Researcher: The target is an Lrp/AsnC ligand binding domain-containing protein from Candidatus Naiadarchaeales: MISAYVLGKVEPNQEKKVVTGLKSIKGIKKAEITFGQYDFVAEVEAKDEIELKSILVDKVRLVSGIAATMTLIANNGRSA

The starting binder is a nanobody, numbered sequentially along its chain: QVQLQESGGGLVQPGGSLTLSCAASGYISGIVAIGWFRQAPGKENEGVAAIIITIGKITYADSVKGRFTISRDNAKDTVYLRMNSLKPEDTAIYYCASFVPTDDSDYAKIYWGQGTQVTVSS

This is the structural model for those sequences.
Amino acid sequence: MISAYVLGKVEPNQEKKVVTGLKSIKGIKKAEITFGQYDFVAEVEAKDEIELKSILVDKVRLVSGIAATMTLIANNGRSA
Amino acid sequence: QVQLQESGGGLVQPGGSLTLSCAASGYISGIVAIGWFRQAPGKENEGVAAIIITIGKITYADSVKGRFTISRDNAKDTVYLRMNSLKPEDTAIYYCASFVPTDDSDYAKIYWGQGTQVTVSS
């Protein structure tokens, strides 16, 4: 099980539409509008890295109104 | 480019408290998120608490909500994890981790500390 946070920027006035679209994606645990350097955050759960990349590339990046994303993998890397 | 050094681990009785510290050095201005992970014997590494600096969001694992508090000092080079109401299940090596964007990936690079042992036992 892999957890990740996706931070994203959206096109003007697309915040609600983008967050609504994200919430409909299987694997998105939570999505919300944010303030600061990014406009939304989504919490993602996947069974493995292959599924995680599939969710990000095949689902999240296809949501209309997203301008850019940055992914923070929350529990990958240190396990031997 | 980021070095992290944890401290504050130790042995405590159930119900006790402990505060972990993580001192960051190097390219700390590039850190977009910083937090704590833990690994218990025979288990996968799991996220405990994090500060997503770029949006001002603090997150916690469900198992620690209401018991653990993450905070950051004014100089922004030290992150703390205050752990209250400790349980034997909290026994683990606790690692500090920082997330730094790279220009060759949509994924942030993770810099890890060396880990500090927390043992909750009577």

Modeller: Every structure and binding effect discussed here is computed rather than measured.

Researcher: Does I52L with T54R, both in CDR2, impair binding?

Modeller: Yes, predicted binding is impaired. Originally, binder I52 rests against target Y5 and L7, while binder T54 touches target Q37 and Y38 and shares a backbone hydrogen bond with Q37. The variant has no reliable placement, and either mutation could be responsible.

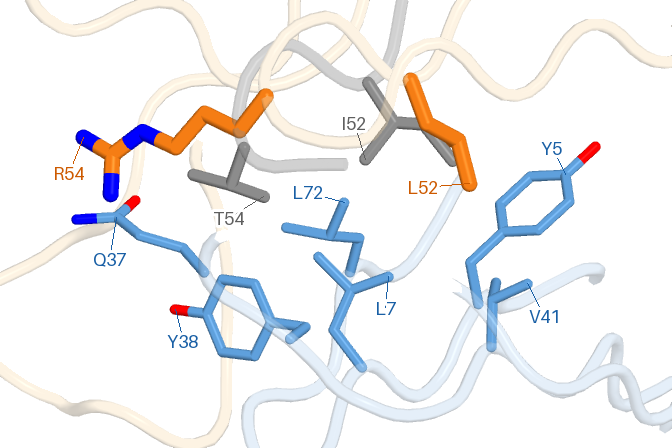
I52L and T54R near target Y5, L7, Q37 and Y38, with old side chains gray, new ones orange and target residues blue. In every panel, a dashed line is a polar contact in that particular model; the text counts only contacts that most of the models share.

Researcher: Say what F99P, in CDR3, does to the interaction.

Modeller: It loosens the modelled interaction. The phenylalanine lies against target L72 and I73; with proline, the binder's position becomes uncertain. Losing the broad hydrophobic ring, or constraining the backbone here, may be the cost.

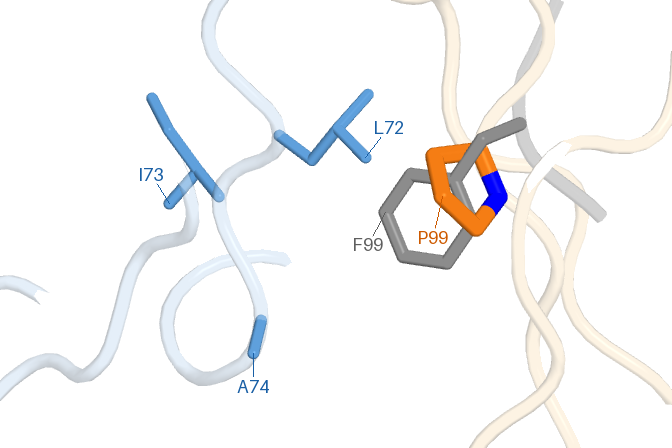
F99P beside target L72, I73 and A74.

Researcher: Is binding impaired by T54Y together with F99G?

Modeller: Yes, impaired in the prediction, with no dependable binding geometry. Tyrosine adds bulk beside target Q37 and Y38, while glycine removes the ring that covers target L72 and I73. Their effects cannot be separated.

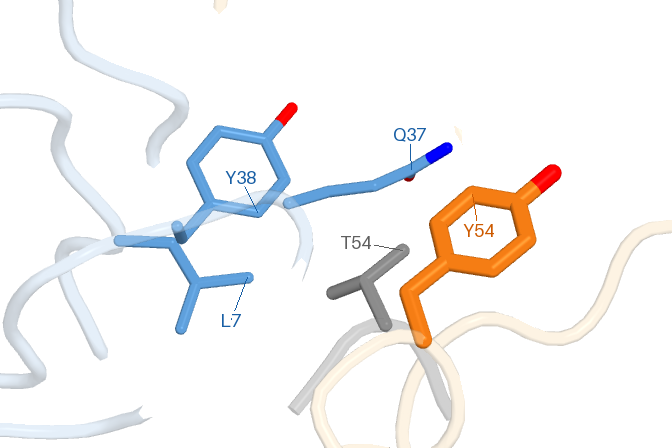
T54Y near target L7, Q37 and Y38.

Researcher: What consequence does D106P, in CDR3, have for binding?

Modeller: Predicted binding becomes stronger. The aspartate's salt bridge to target R61 goes, but the backbone hydrogen bond to target T71 stays. Proline may hold the loop in a shape suited to that bond. Binder G47 also gains a backbone hydrogen bond to target A74, and binder I52 reaches target L72, while binder Y95 and W112 leave target R78. This becomes the working design.

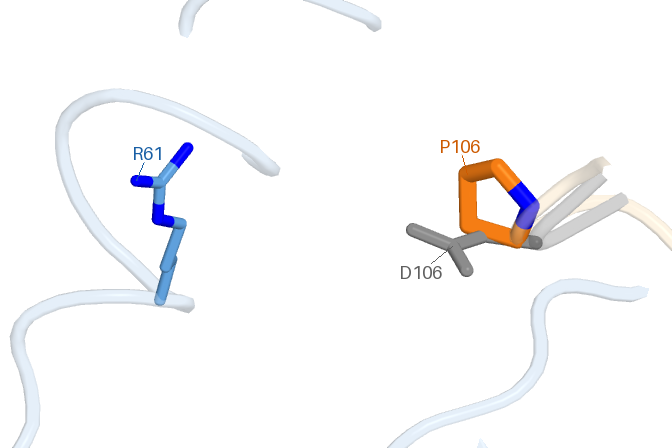
D106P beside target R61.

Researcher: Does I55V, in CDR2, make the association less stable?

Modeller: Yes, the computed association is less stable. Isoleucine contacts target T34, Y38 and V41. Valine keeps the first two but trades V41 for target L7, and binder G47 loses its bond to target A74. One carbon shorter, valine probably fills this largely hydrophobic patch less well.

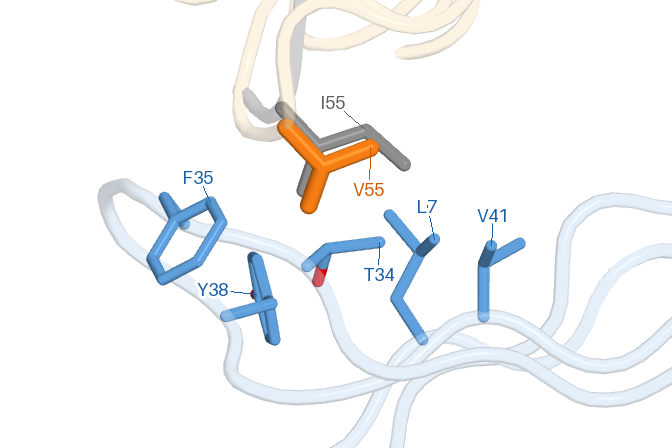
I55V among target L7, T34, Y38 and V41.

Researcher: Does F99W impair binding?

Modeller: No, it improves predicted binding. Phenylalanine touches target L72 and I73; tryptophan stays against L72 and hydrogen-bonds to the backbone of I73. Its indole offers both a wide nonpolar face and an NH donor, which plausibly outweighs the loss of two contacts, binder G47 with target A74 and binder A108 with target M70. The working design now carries D106P and F99W.

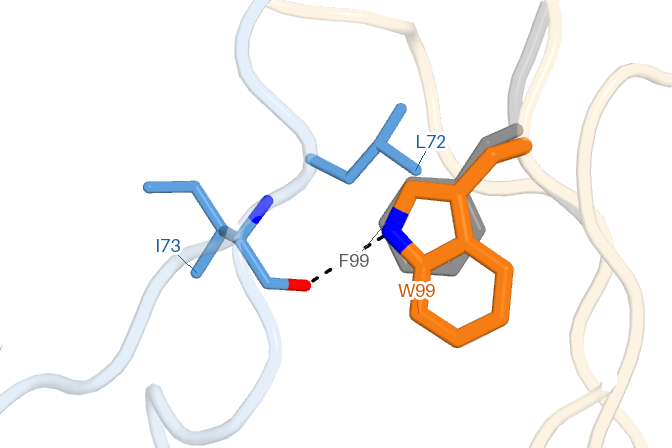
F99W beside target L72 and I73.

Researcher: Say what I52Y, in CDR2, combined with Y107G, in CDR3, does to the interaction.

Modeller: It greatly loosens the predicted interaction, leaving no trustworthy pose. Binder I52 sits against target Y5, L7 and L72, where tyrosine may be too large. Binder Y107 covers target L56, T71 and I73, which glycine cannot do. Either change might suffice.

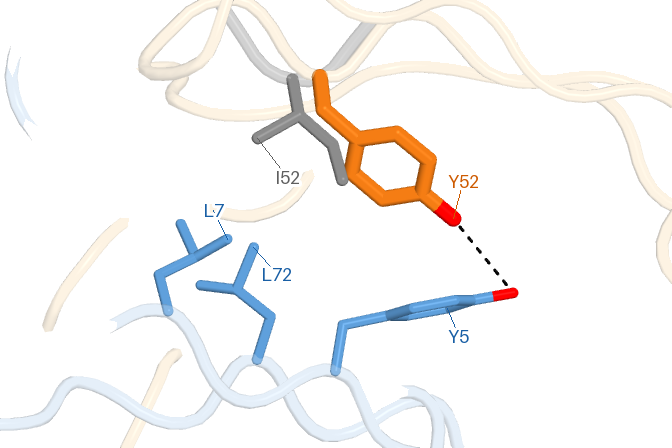
I52Y near target Y5, L7 and L72.

Researcher: Is binding impaired by A108L, in CDR3?

Modeller: Yes, severely, according to the prediction. The alanine makes a backbone hydrogen bond with target T71, and the leucine variant cannot be placed with confidence. Backbone pairing needs a close approach, which a larger side chain may obstruct.

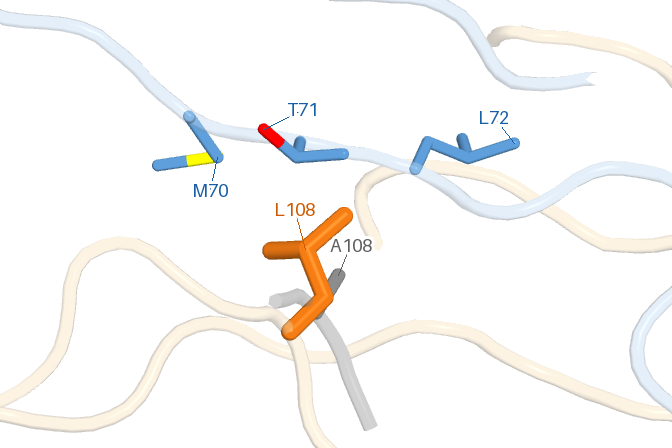
A108L beside target M70, T71 and L72.

Researcher: What consequence do V32P, in CDR1, and P106F have together?

Modeller: Binding is expected to become much weaker. Binder position 32 shifts its contact from target M70 to L72, and F106 keeps the backbone bond to target T71. Binder A108 gains target L72, binder I52 loses it, and binder Y107 leaves target L56. Both mutations alter backbone freedom, so neither can be singled out.

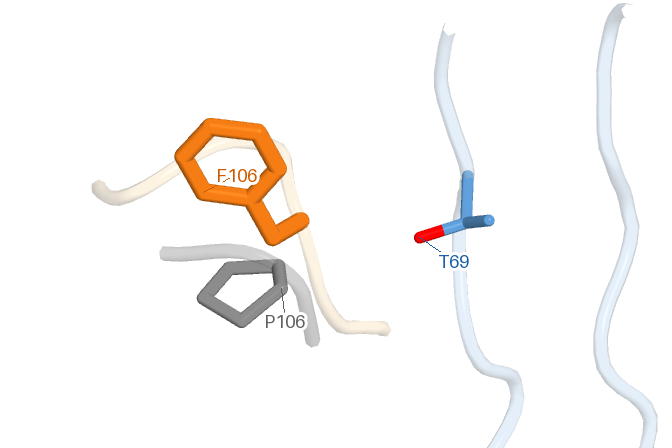
P106F near target T69.

Researcher: Does I52S make the association less stable?

Modeller: Yes, far less stable in the model, with no convincing placement. Small, polar serine presumably cannot replace isoleucine's hydrophobic contact with target Y5, L7 and L72.

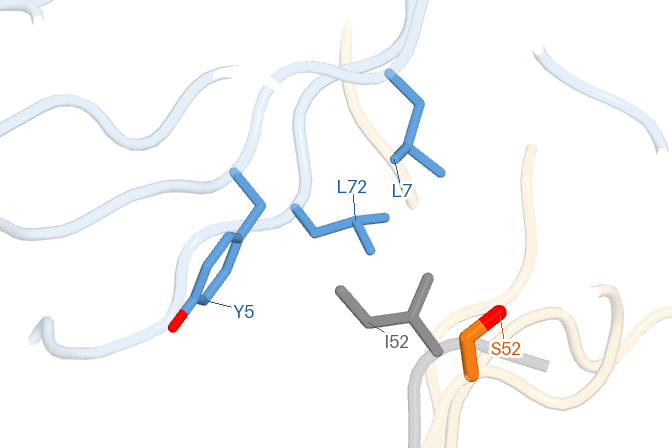
I52S near target Y5, L7 and L72, with the variant laid onto the working design's pose.

Researcher: Does W99M with P106N impair binding?

Modeller: Yes, predicted binding is heavily impaired, and the arrangement is unresolved. Methionine lacks the ring that meets target L72 and the donor for the backbone of target I73. Asparagine removes proline's constraint beside target T71. Both could contribute.

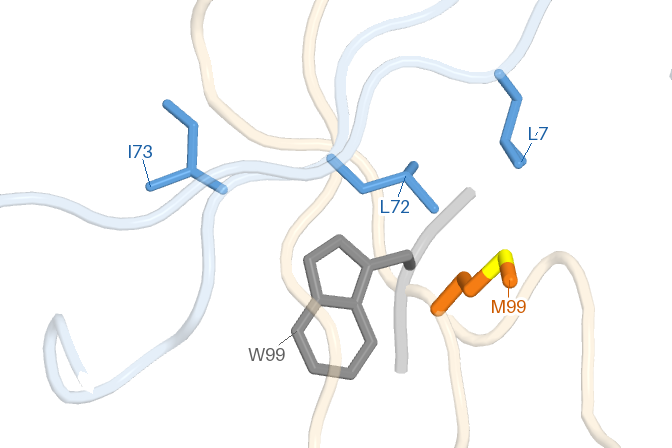
W99M near target L7, L72 and I73.

Researcher: Say what I52N does to the interaction.

Modeller: It loosens the computed interaction sharply, again without a reliable pose. Asparagine is close to isoleucine in size but brings a polar amide to target Y5, L7 and L72. Alongside the serine result, this suggests that the site needs nonpolar character as well as volume.

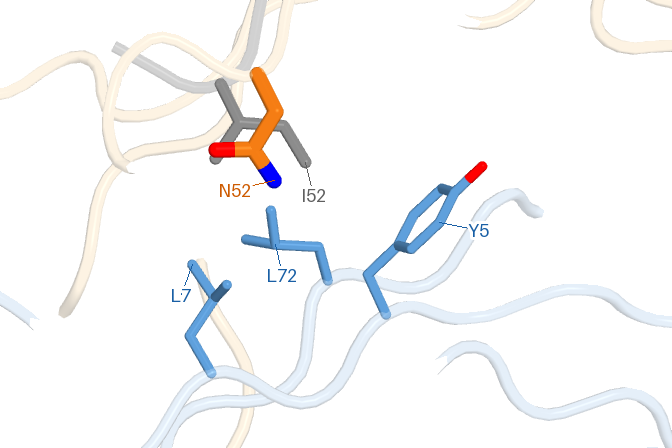
I52N near target Y5, L7 and L72.

Researcher: Is binding impaired by Y107H?

Modeller: Yes, the predicted impairment is large. Histidine retains tyrosine's contacts with target T71 and I73 but misses target L56. Binder I52 also loses target L72, although binder K57 gains target V41 and binder T59 hydrogen-bonds to target Y5. The smaller, more polar ring may cover this hydrophobic surface poorly.

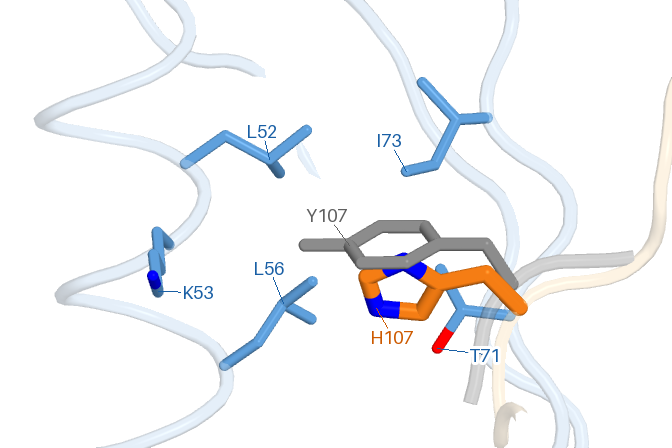
Y107H near target L56, T71 and I73.

Researcher: What consequence does P106V have for binding?

Modeller: Modelled binding becomes much weaker, although the backbone bond to target T71 survives. Binder V32 loses target M70 and binder I52 loses target L72, while binder Y95 regains target R78. Valine is nonpolar and similar in size, so proline's advantage probably comes from its hold on the backbone.

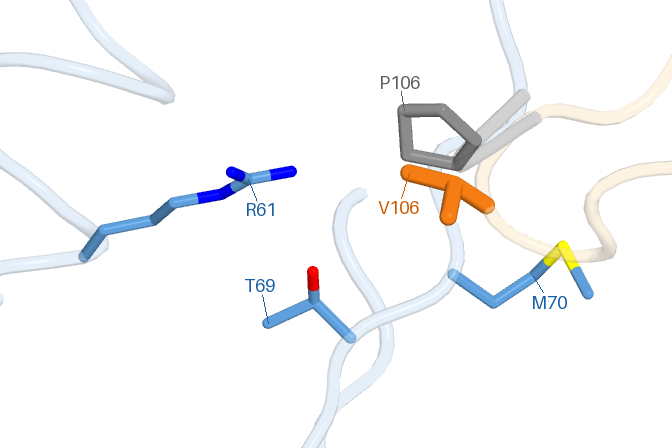
P106V near target R61, T69 and M70.

Researcher: Does A108I make the association less stable?

Modeller: Yes, it is predicted to be far less stable, with no well-defined pose. Like leucine, branched isoleucine may crowd the spot where alanine's backbone pairs with target T71.

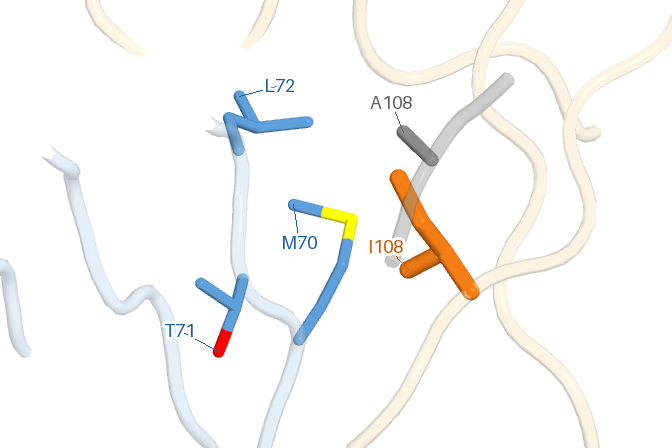
A108I beside target M70, T71 and L72.

Researcher: Does K57G, in CDR2, together with P106Y impair binding?

Modeller: Yes, predicted binding suffers greatly. Glycine gives up lysine's salt bridge to target E32 and makes no lasting contact. Y106 keeps the backbone bond to target T71 and touches target R61, while binder I52 loses target L72. The result fits a preference for proline at 106, but the glycine may share the blame.

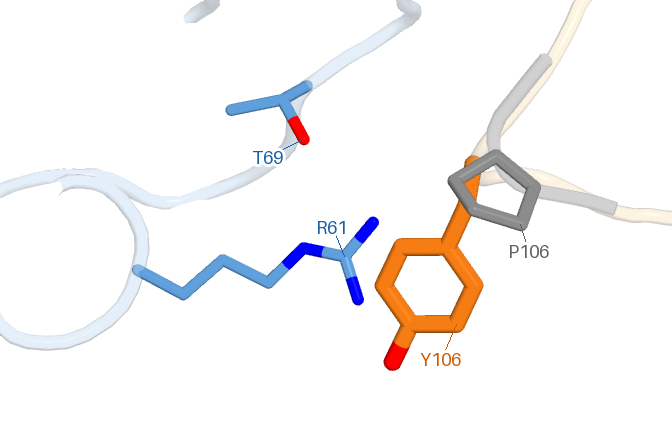
P106Y near target R61 and T69.

Researcher: Say what A108H does to the interaction.

Modeller: It loosens the modelled interaction considerably, and the pose that holds alanine against target T71 is no longer supported. Polar histidine fares like leucine and isoleucine, which points to size as the shared problem.

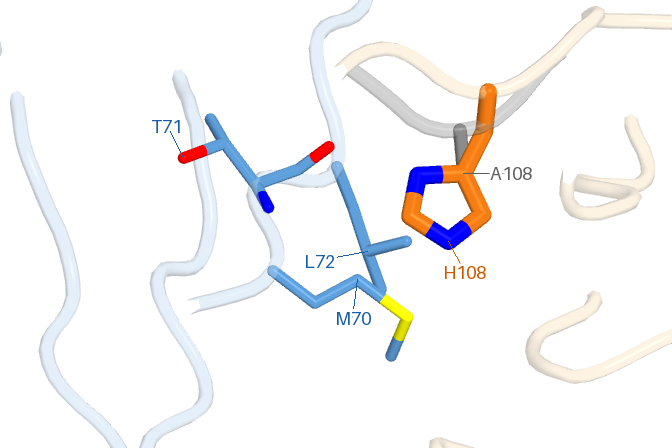
A108H beside target M70, T71 and L72.

Researcher: Is binding impaired by T54V with K57Y, both in CDR2?

Modeller: Not at all; predicted binding is enhanced. Valine, shaped much like threonine, stays against target Q37 and Y38, though the backbone bond to Q37 goes. Tyrosine exchanges lysine's salt bridge with target E32 for contact with target V41 and a hydrogen bond to target E43, a plausible use of both ring and hydroxyl. Binder T59 also touches and hydrogen-bonds to target E43, and binder E44 bonds to the backbone of target M1.

Binder I52 loses target L72 and binder Y107 loses target L56, so those losses alone probably do not explain the earlier setbacks. Neither mutation can be credited separately, and both join the working design.

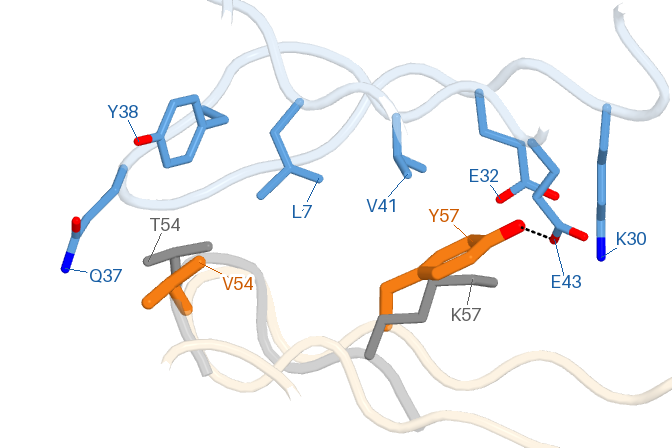
T54V and K57Y near target E32, Q37, Y38, V41 and E43.

Researcher: Which design comes out best overall?

Modeller: The one carrying T54V, K57Y, F99W and D106P. It is predicted to bind far better than the start, with moderate confidence in its interface.

Its sequence is: QVQLQESGGGLVQPGGSLTLSCAASGYISGIVAIGWFRQAPGKENEGVAAIIIVIGYITYADSVKGRFTISRDNAKDTVYLRMNSLKPEDTAIYYCASWVPTDDSPYAKIYWGQGTQVTVSS

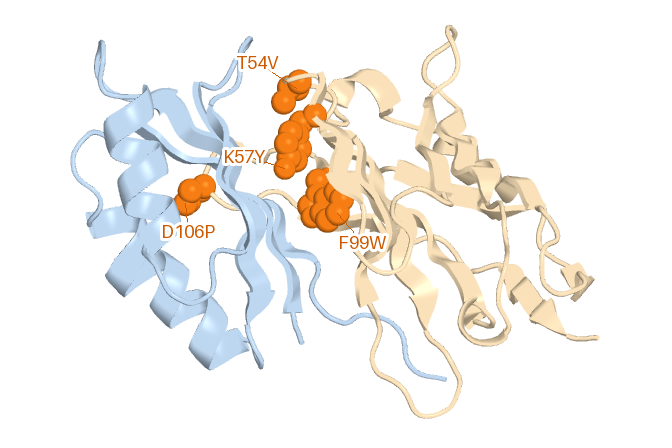
The whole final complex, with the target pale blue, the binder pale orange and side chains that differ from the start as orange spheres.

Researcher: What does this target want from a binder?

Modeller: The predictions favor a CDR3 that fits closely along the target strand from M70 to A74. Binder positions 106 and 108 pair with the backbone of target T71, and do best with rigid proline and small alanine respectively. Binder 99 favors tryptophan, which combines hydrophobic contact with a hydrogen bond to the backbone of target I73. Binder 107 prefers tyrosine to histidine over target T71 and I73.

In CDR2, they favor isoleucine at 52 against target Y5 and L7, and at 55 against target T34, Y38 and V41. Valine at 54 and tyrosine at 57 are favored as a pair, meeting target Q37, Y38, V41 and E43.

They argue against polar residues at binder 52, a shorter side chain at 55, losing the aromatic ring at 99, replacing proline at 106 and adding bulk at 108. Both starting salt bridges disappear in variants with better predicted binding, so nonpolar fit and well-placed hydrogen bonds appear to matter more here than charge pairing.